The target is an EthD domain-containing protein from Myxococcia, and the sequence used here may represent just one of its domains. Its binding site combines a largely hydrophobic patch of β-strands, the helices alongside it, and a short polar loop. The binder is a helical miniprotein of 67 residues.

Target sequence: MRRSPVGAKESCMIKFVQCIRRKPGLSKQEFREHWVAYGEQVKALAEASDAIRSVLSLALAVEQNLEIMQARGTKAPYDGMAELWWERGNDVVAFLESGSGDKIIDDLRRAQEAFMDLPNCTFFFASEEE

Starting binder sequence: GVSPEELADFRRRLEARLGVPLDDSADTPEGVLSYALLHMFSRSREQAARVIADPEMRARRAEIRRQ

Backbone model:
Amino acid sequence: MRRSPVGAKESCMIKFVQCIRRKPGLSKQEFREHWVAYGEQVKALAEASDAIRSVLSLALAVEQNLEIMQARGTKAPYDGMAELWWERGNDVVAFLESGSGDKIIDDLRRAQEAFMDLPNCTFFFASEEE
Amino acid sequence: GVSPEELADFRRRLEARLGVPLDDSADTPEGVLSYALLHMFSRSREQAARVIADPEMRARRAEIRRQ
């Protein structure tokens, strides 16, 4: 099926993705408590930096996640995922220069170090393609 | 879009914040934004600056641009 060139548009935003595994020794309930608090911090970053949106997702507690892993030989599922979007032309430096920017970033870093198994997480920039 | 003057201003301010010069990846608005976001999501401002300024990575990016 051929796509019309007239309908194609270049992505105008950059996405930042965090795929997260919890620290060894954290229970699922302990992770969920950190996750709720982390969501508030991600929302604060998104609002202060004029992000387009933010989304946090928890892995469902279903056996099918492990069955998929076994059936396809993939790595174990992550415990959660966070996504943020900014426009390409966003003046994010203004946020970095703000009086509140350093505190928001420091609080975020501290939260990540408290409950994430960072060597087994993956964070990356992405562009949504049509 | 972002005018050339706006882009130069974003780049200059980010370089001042990080204390290191940015390479030609910052010649686009998405490049500047990506470096700013790298700062946000790195262990520290100092770590981000060190990664950005890494001589081996700077040399590799310069080599790629010549191709």

At the outset, the binder's second helix lies against the target's strand residues Ile14, Phe16, Trp86 and Phe125 and its helical residues Val92, Phe95, Leu96 and Ile105. The binder's first helix faces the target's acidic Asp91, Glu97 and Asp102. Each round mutates the best design so far, the current lead, and is compared with it. All structures and outcomes described here are predicted by a model, and none has been measured.

Round 1 makes S42N in the loop after the binder's second helix, where the backbone of Ser42 forms a hydrogen bond with target Arg109. The variant is far inferior by the score, and the model cannot place it reliably on the target. Asparagine has the same backbone atoms, so the lead's contact does not explain the loss; the loop's shape may depend on serine.

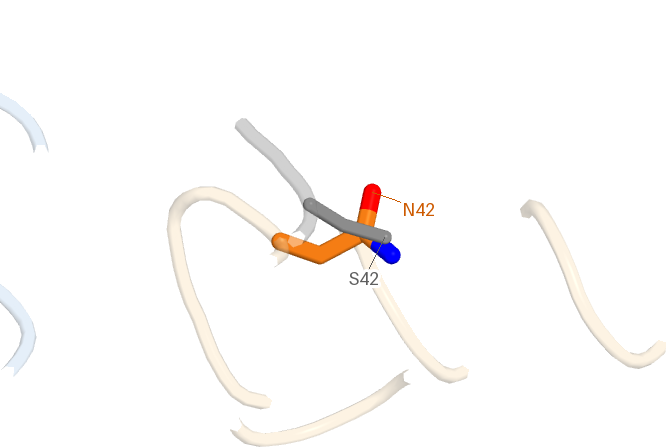
S42N, with no target residue near enough to draw; close-ups show the old side chain in gray, the new in orange and target residues in blue. Only one of the repeated predictions is pictured each time, with dashes for its possible hydrogen bonds; the text counts only contacts that most of the models share.

Round 2 introduces M40L/S42G. Met40, in the second helix, rests against target Val92, Phe95, Leu96 and Ile105, while Ser42 bonds to target Arg109. A much weaker binder is expected, with no dependable binding geometry. Branched leucine may fit where flexible methionine did only with difficulty, or glycine may loosen the loop, but the two effects cannot be separated.

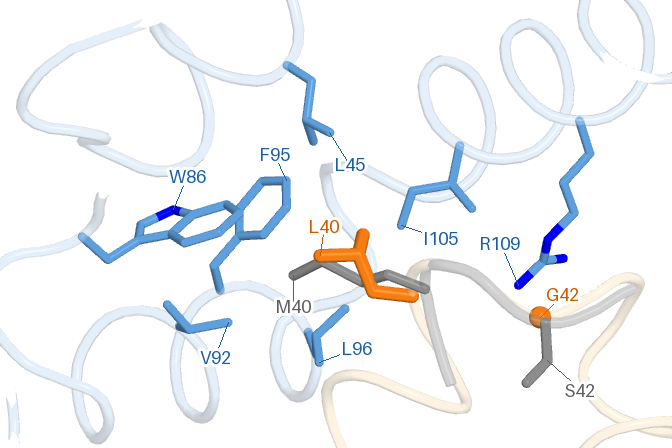
M40L/S42G with target Val92, Phe95, Leu96, Ile105 and Arg109.

In round 3, L37M/F41L alters two hydrophobic residues of the second helix. Leu37 contacts target Trp86 and Phe125, and Phe41 sits among target Phe16, Leu45, Trp86 and Leu108. By the score the pair is greatly inferior, and its position on the target is uncertain. Both replacements remain nonpolar, which suggests that shape matters here as well as hydrophobicity.

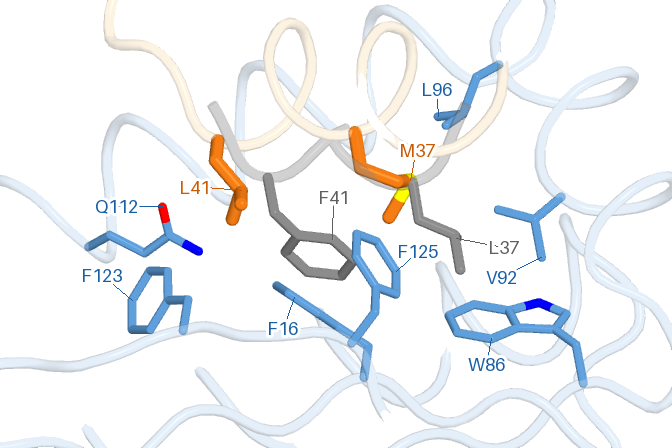
L37M/F41L with target Phe16, Trp86, Phe123 and Phe125.

Round 4 tests L37M/L38W. Beside Leu37, with its contacts to target Trp86 and Phe125, the binder's Leu38 only grazes Phe125. This design is expected to bind far more weakly and has no well-defined complex. Methionine at 37 is common to this round and the previous one, but a bulky tryptophan at the edge of the interface could equally be responsible.

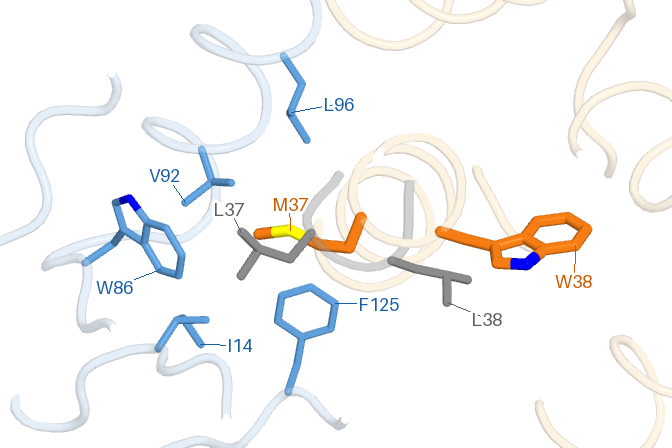
L37M/L38W with target Ile14, Trp86 and Phe125.

Round 5 changes Leu37 alone, through L37R, at the same contact with target Trp86 and Phe125. The result is far inferior by the score, with no trustworthy placement. A long, charged side chain is probably hard to accommodate against this nonpolar strand surface, where it would have to give up water.

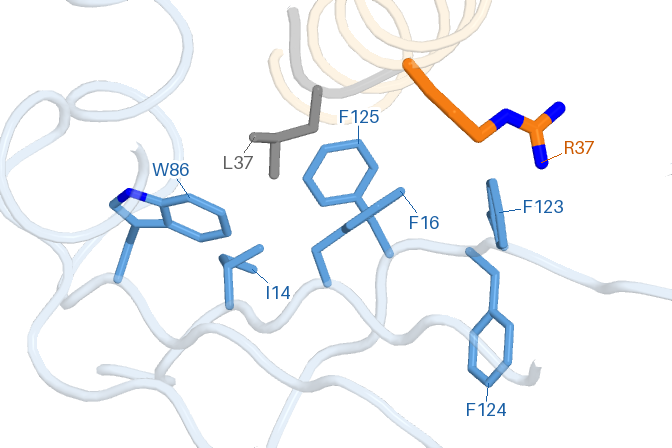
L37R with target Ile14, Phe16, Trp86 and Phe125.

Round 6 combines F10R/A36L. Phe10, in the binder's first helix, lies against target Asp91, and Ala36, in the second, lightly brushes target Val92 and Leu96. The expectation is a much weaker binder, and no convincing complex emerges. Arginine might seem a natural partner for aspartate, but the loss of the aromatic ring, or crowding by leucine at 36, may outweigh any attraction.

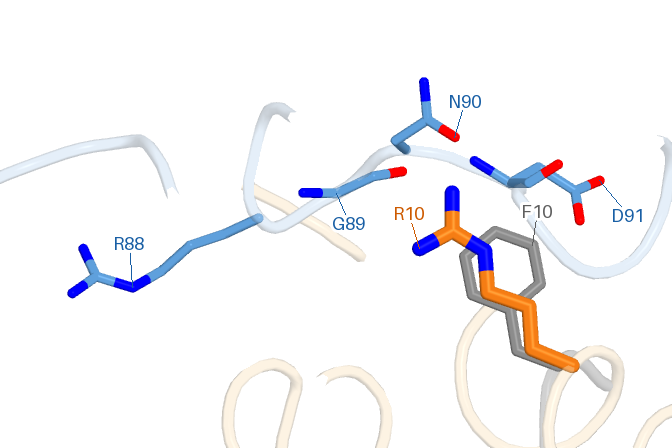
F10R, overlaid on the earlier design's pose, with target Arg88, Gly89, Asn90 and Asp91.

Round 7 applies F41Q to the ring that sits among target Phe16, Leu45, Trp86 and Leu108. The score marks it as greatly inferior, and the binder's position is unresolved. A polar amide is presumably a poor substitute for a large nonpolar ring in this pocket, and because the mutation stands alone, it implicates Phe41 directly.

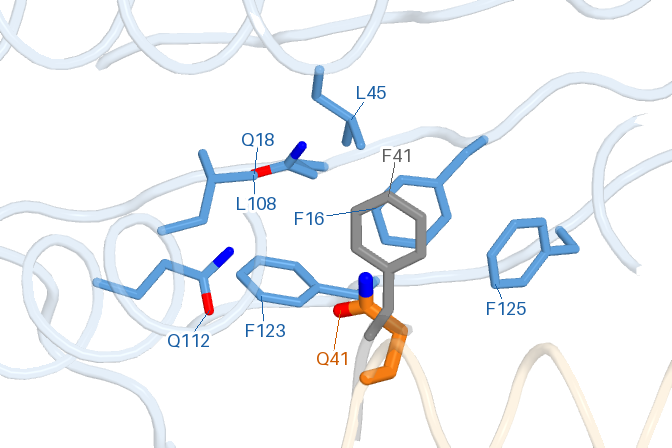
F41Q with target Phe16, Gln18, Leu45 and Leu108.

Round 8 makes R45P at the start of the binder's third helix, where Arg45 forms a salt bridge with target Asp102. The variant is superior by the score and becomes the current lead. Pro45 gives up the salt bridge and makes only glancing contact with target Arg109. Elsewhere, binder Leu14, Arg17 and Ala36 gain packing against target Val93, Leu96 and Val92 respectively, while Phe41 loses target Leu108. Proline is well suited to the first turn of a helix and may steady the preceding loop. It also removes a positive charge near target Arg109, and binder Arg17 already offers Asp102 a partner.

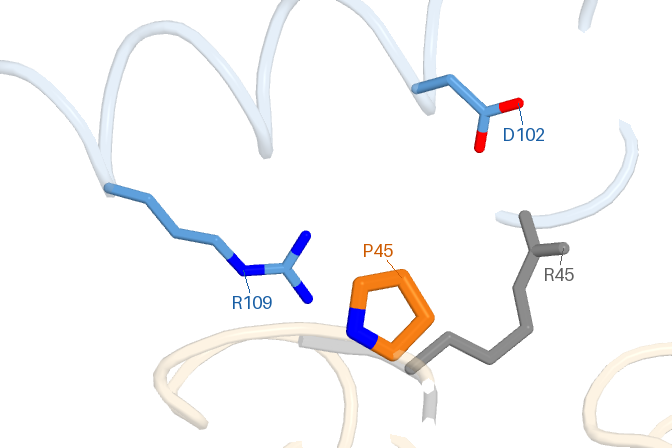
R45P with target Asp102 and Arg109.

Round 9 adds R13Q/S42Q to the Pro45 design. Arg13, in the first helix, forms salt bridges with target Asp91 and Glu97 and leans on Val93; Ser42 bonds to target Arg109. This variant is expected to be a far weaker binder, without a reliable pose. Glutamine cannot form salt bridges, although the change at 42, already a sensitive position, could suffice on its own.

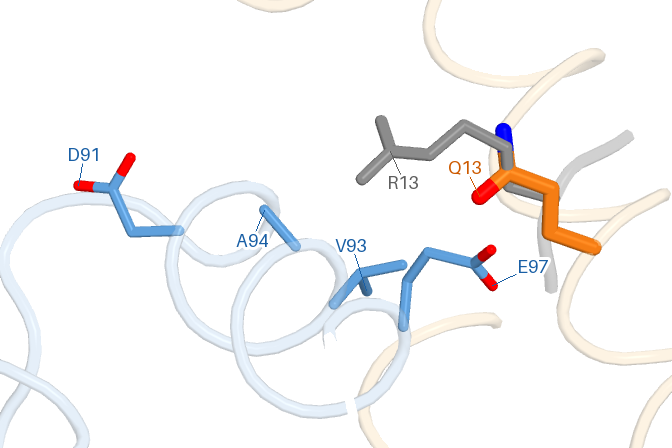
R13Q with target Asp91, Val93, Ala94 and Glu97.

In round 10, R13V/R43W replaces that same bridging arginine along with Arg43, a loop residue in marginal contact with target Arg109 and Glu113. It proves much inferior by the score, and the model finds no clear docking. Valine has neither the charge nor the length to engage the two acids, while the share due to tryptophan is unknown.

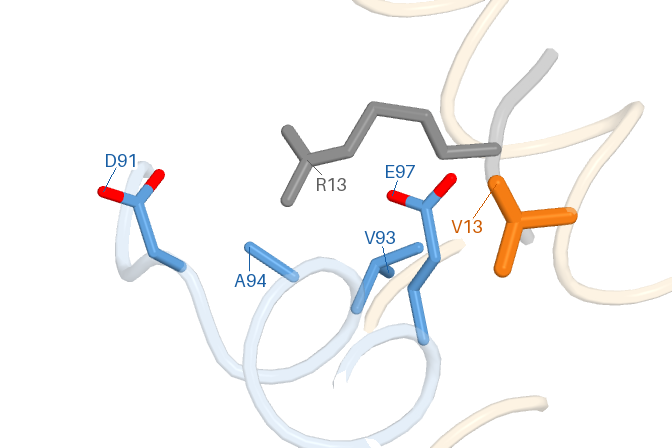
R13V with target Asp91, Val93, Ala94 and Glu97.

Round 11 tries P29Q/S42Y. Pro29 opens the binder's second helix against target Arg88, and Ser42 supplies the backbone bond to target Arg109. Much weaker binding is expected, and the complex is poorly defined. Removing proline may loosen the start of the helix, and tyrosine may distort the loop, as other replacements of Ser42 appear to do.

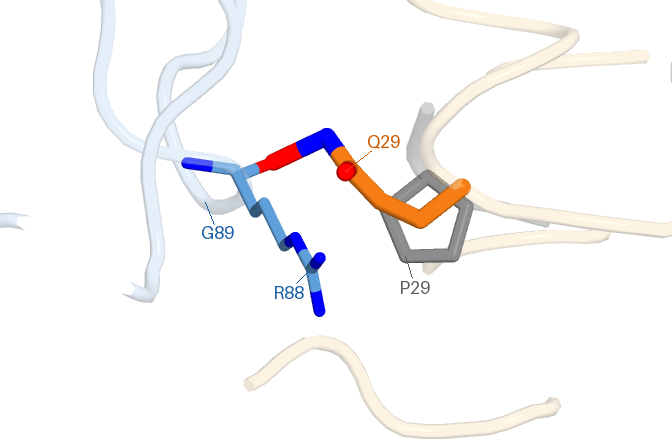
P29Q with target Arg88 and Gly89.

Round 12 makes the single mutation R13T, again at the residue that links target Asp91 and Glu97 over Val93. By the score it is far inferior, with no credible placement. Changing Arg13 is therefore enough by itself, probably because a short, neutral side chain leaves both acids without their partner.

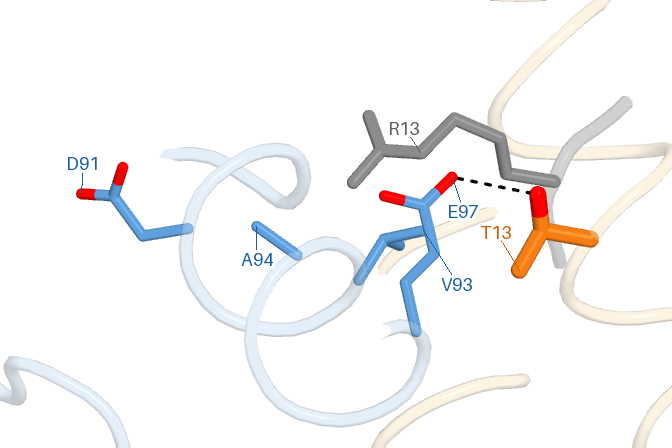
R13T with target Asp91, Val93, Ala94 and Glu97.

Round 13 uses R13K, keeping a positive charge at the position that bridges target Asp91 and Glu97. This too is expected to be a much weaker binder, and its pose is uncertain. Charge alone seems insufficient. Arginine's broad guanidinium group can donate hydrogen bonds to two carboxylates at once, a geometry that lysine and the other residues tried are unlikely to reproduce.

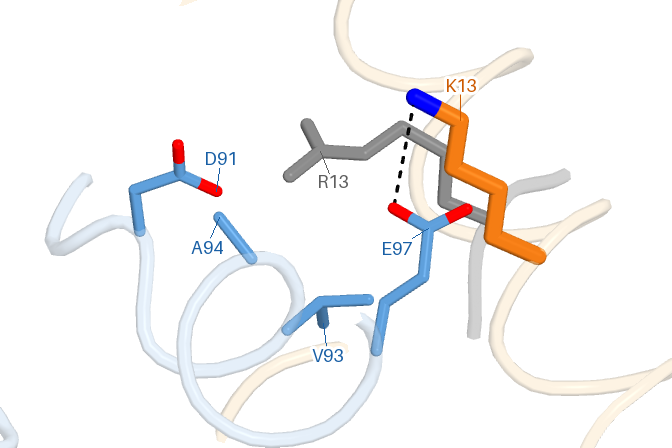
R13K with target Asp91, Val93, Ala94 and Glu97.

Round 14 introduces F10W/L37V. In the current lead, Phe10 contacts target Asn90 and Asp91, and Leu37 contacts target Trp86 and Phe125. The design is expected to be a stronger binder, and both mutations are carried forward. Trp10 extends across target Gly89, Asn90 and Asp91, while Val37 keeps both earlier partners and adds target Phe16. Binder Phe41 gains target Gln18 and Leu84, and binder Glu30 gains packing against target Arg88. The larger ring plausibly covers more of the loop, and compact valine may let the helix settle closer than methionine or arginine would. Neither mutation is tested alone, so the credit belongs to the pair.

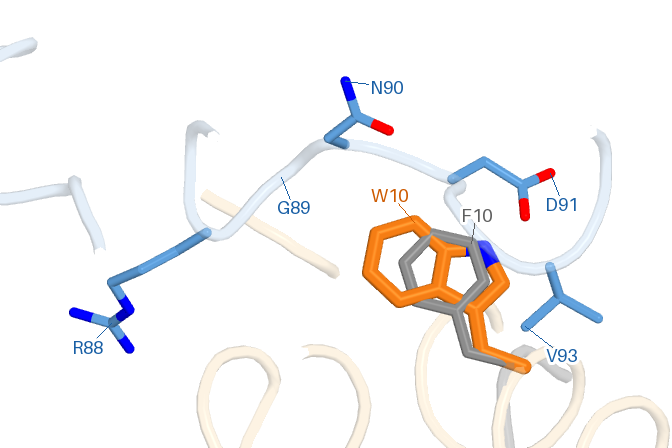
F10W with target Arg88, Gly89, Asn90, Asp91 and Val93.

Round 15 makes W10H/L14M in the first helix, where Trp10 covers target Gly89 to Asp91 and Leu14 meets target Val93. The variant is greatly inferior by the score and cannot be positioned with confidence. Histidine is smaller and more polar than tryptophan, and position 10 may need a large hydrophobic ring, though methionine at 14 could also disturb the packing.

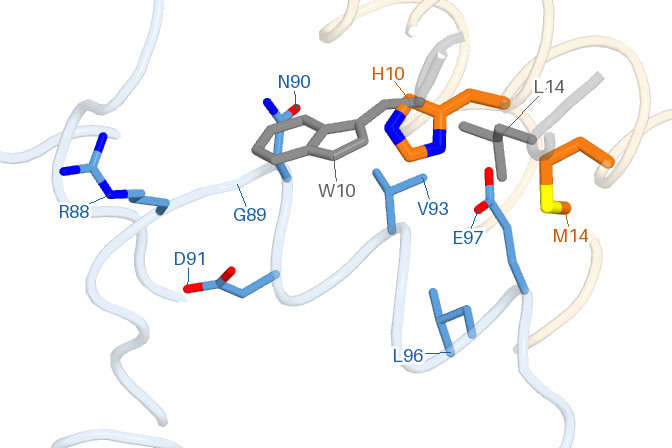
W10H/L14M with target Gly89, Asn90, Asp91 and Val93.

Round 16 tests E30M/A36N in the second helix. Glu30 both rests against target Arg88 and forms a salt bridge with it, and Ala36 contacts target Val92. A far weaker binder is expected, with no settled pose. Methionine forfeits the charge pairing, and asparagine, like leucine earlier, may be too large for position 36. Either could account for the result.

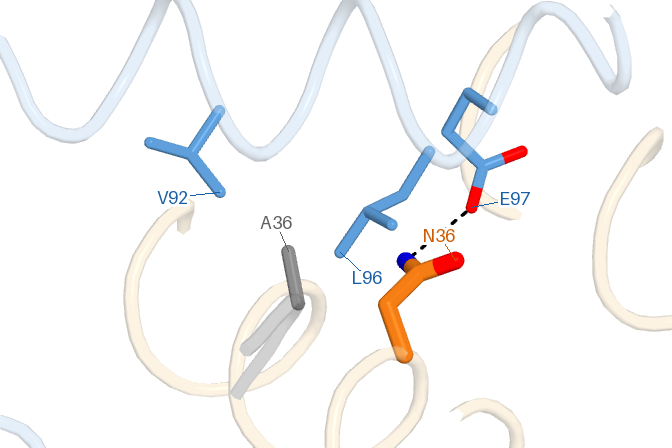
A36N with target Val92, Leu96 and Glu97.

In round 17, M40D changes the side chain now nestled against target Phe95, Leu96 and Ile105. The score finds it much inferior, and no reliable complex is predicted. Aspartate would put a short, charged group on a hydrophobic surface. Together with the earlier leucine variant, this is consistent with a need for methionine's nonpolar reach and flexibility.

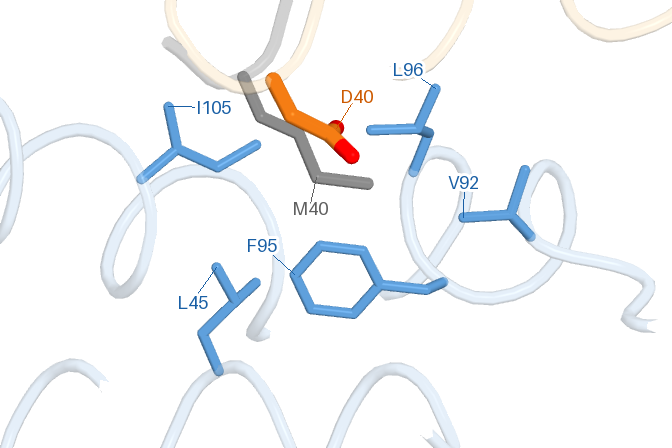
M40D, overlaid on the earlier design's pose, with target Val92, Phe95, Leu96 and Ile105.

Round 18 brings S34I/Y35F to the second helix. Ser34 touches target Phe125, whereas Tyr35 has no persistent contact with the target. The pair is superior by the score and joins the current lead. Ile34 still meets Phe125, and Phe35 remains without a stable target contact. Binder Glu30 gains packing against target Ile14, while Ser42 loses a hydrogen bond to target Arg109 but retains the one through its backbone. Isoleucine probably offers the aromatic ring a better nonpolar partner than serine does, although Phe35 could contribute through the binder's own fold.

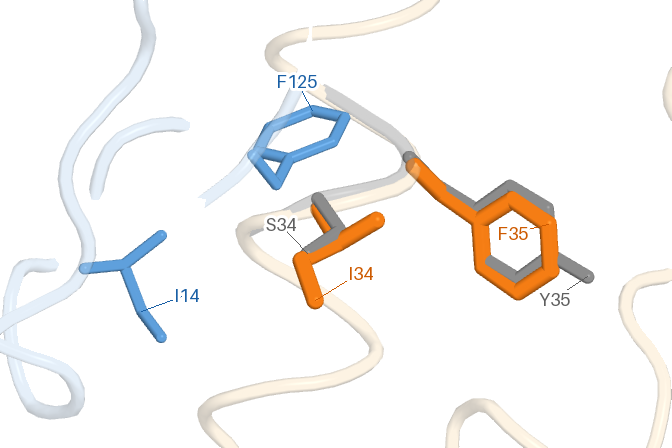
S34I/Y35F with target Ile14 and Phe125.

Round 19 makes L33I, at a second-helix residue lying against target Ile14, Trp86 and Val92. The variant is about equal by the score, so the current lead keeps leucine. Ile33 retains target Ile14 and Trp86 and trades Val92 for Glu87 and Gly89, while binder Val2 loses its contact with Gly89. The isomer seems to redistribute the packing with little net effect.

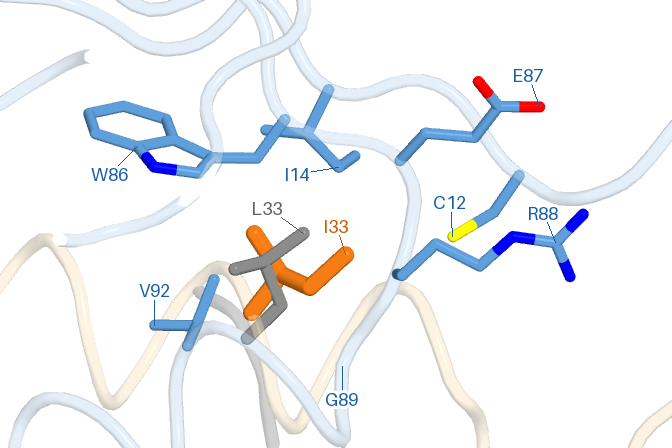
L33I with target Ile14, Trp86, Glu87, Gly89 and Val92.

The best design overall is the one from round 18, carrying F10W/S34I/Y35F/L37V/R45P. It is far superior to the starting design by the score, and its interface is predicted with confidence.

Final binder sequence: GVSPEELADWRRRLEARLGVPLDDSADTPEGVLIFAVLHMFSRSPEQAARVIADPEMRARRAEIRRQ

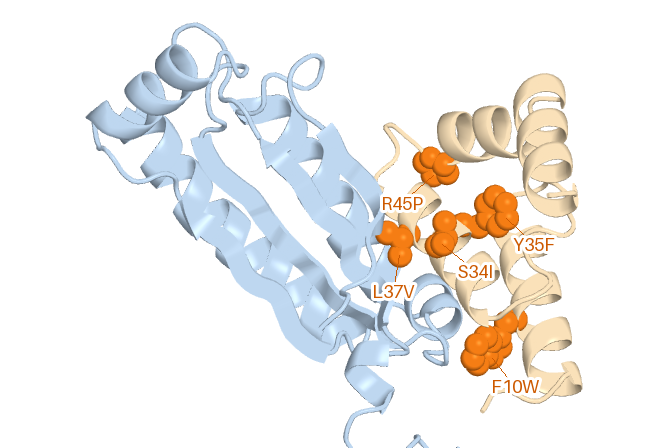
The final complex, with the target in pale blue, the binder in pale orange and the side chains that differ from the start as orange spheres.

The predictions favor a binder that presents a closely fitted hydrophobic helix to this target. Phe41 fills the pocket formed by target Phe16, Gln18, Leu45 and Leu84, and Met40 covers target Phe95, Leu96 and Ile105. Along the strands, the favored set is leucine or isoleucine at 33, isoleucine at 34 and compact valine at 37, facing target Ile14, Phe16, Trp86 and Phe125. The support for Ile34 and Val37 comes from paired mutations, as does that for a large aromatic residue at 10 over target Gly89 to Asp91.

Around this core, the predictions favor arginine specifically at 13, bridging target Asp91 and Glu97. The best design also keeps Arg17 against target Leu96 and Asp102, Glu30 paired with target Arg88, and backbone hydrogen bonds from His39 and Ser42 to target Arg109. At 45, proline is preferred to arginine despite the lost salt bridge. The changes most clearly disfavored are charged or polar side chains at 37, 40 and 41 and the replacement of Arg13, even by lysine, or of Ser42. Enlarging Ala36 also looks unpromising, although it is only ever tried alongside another mutation.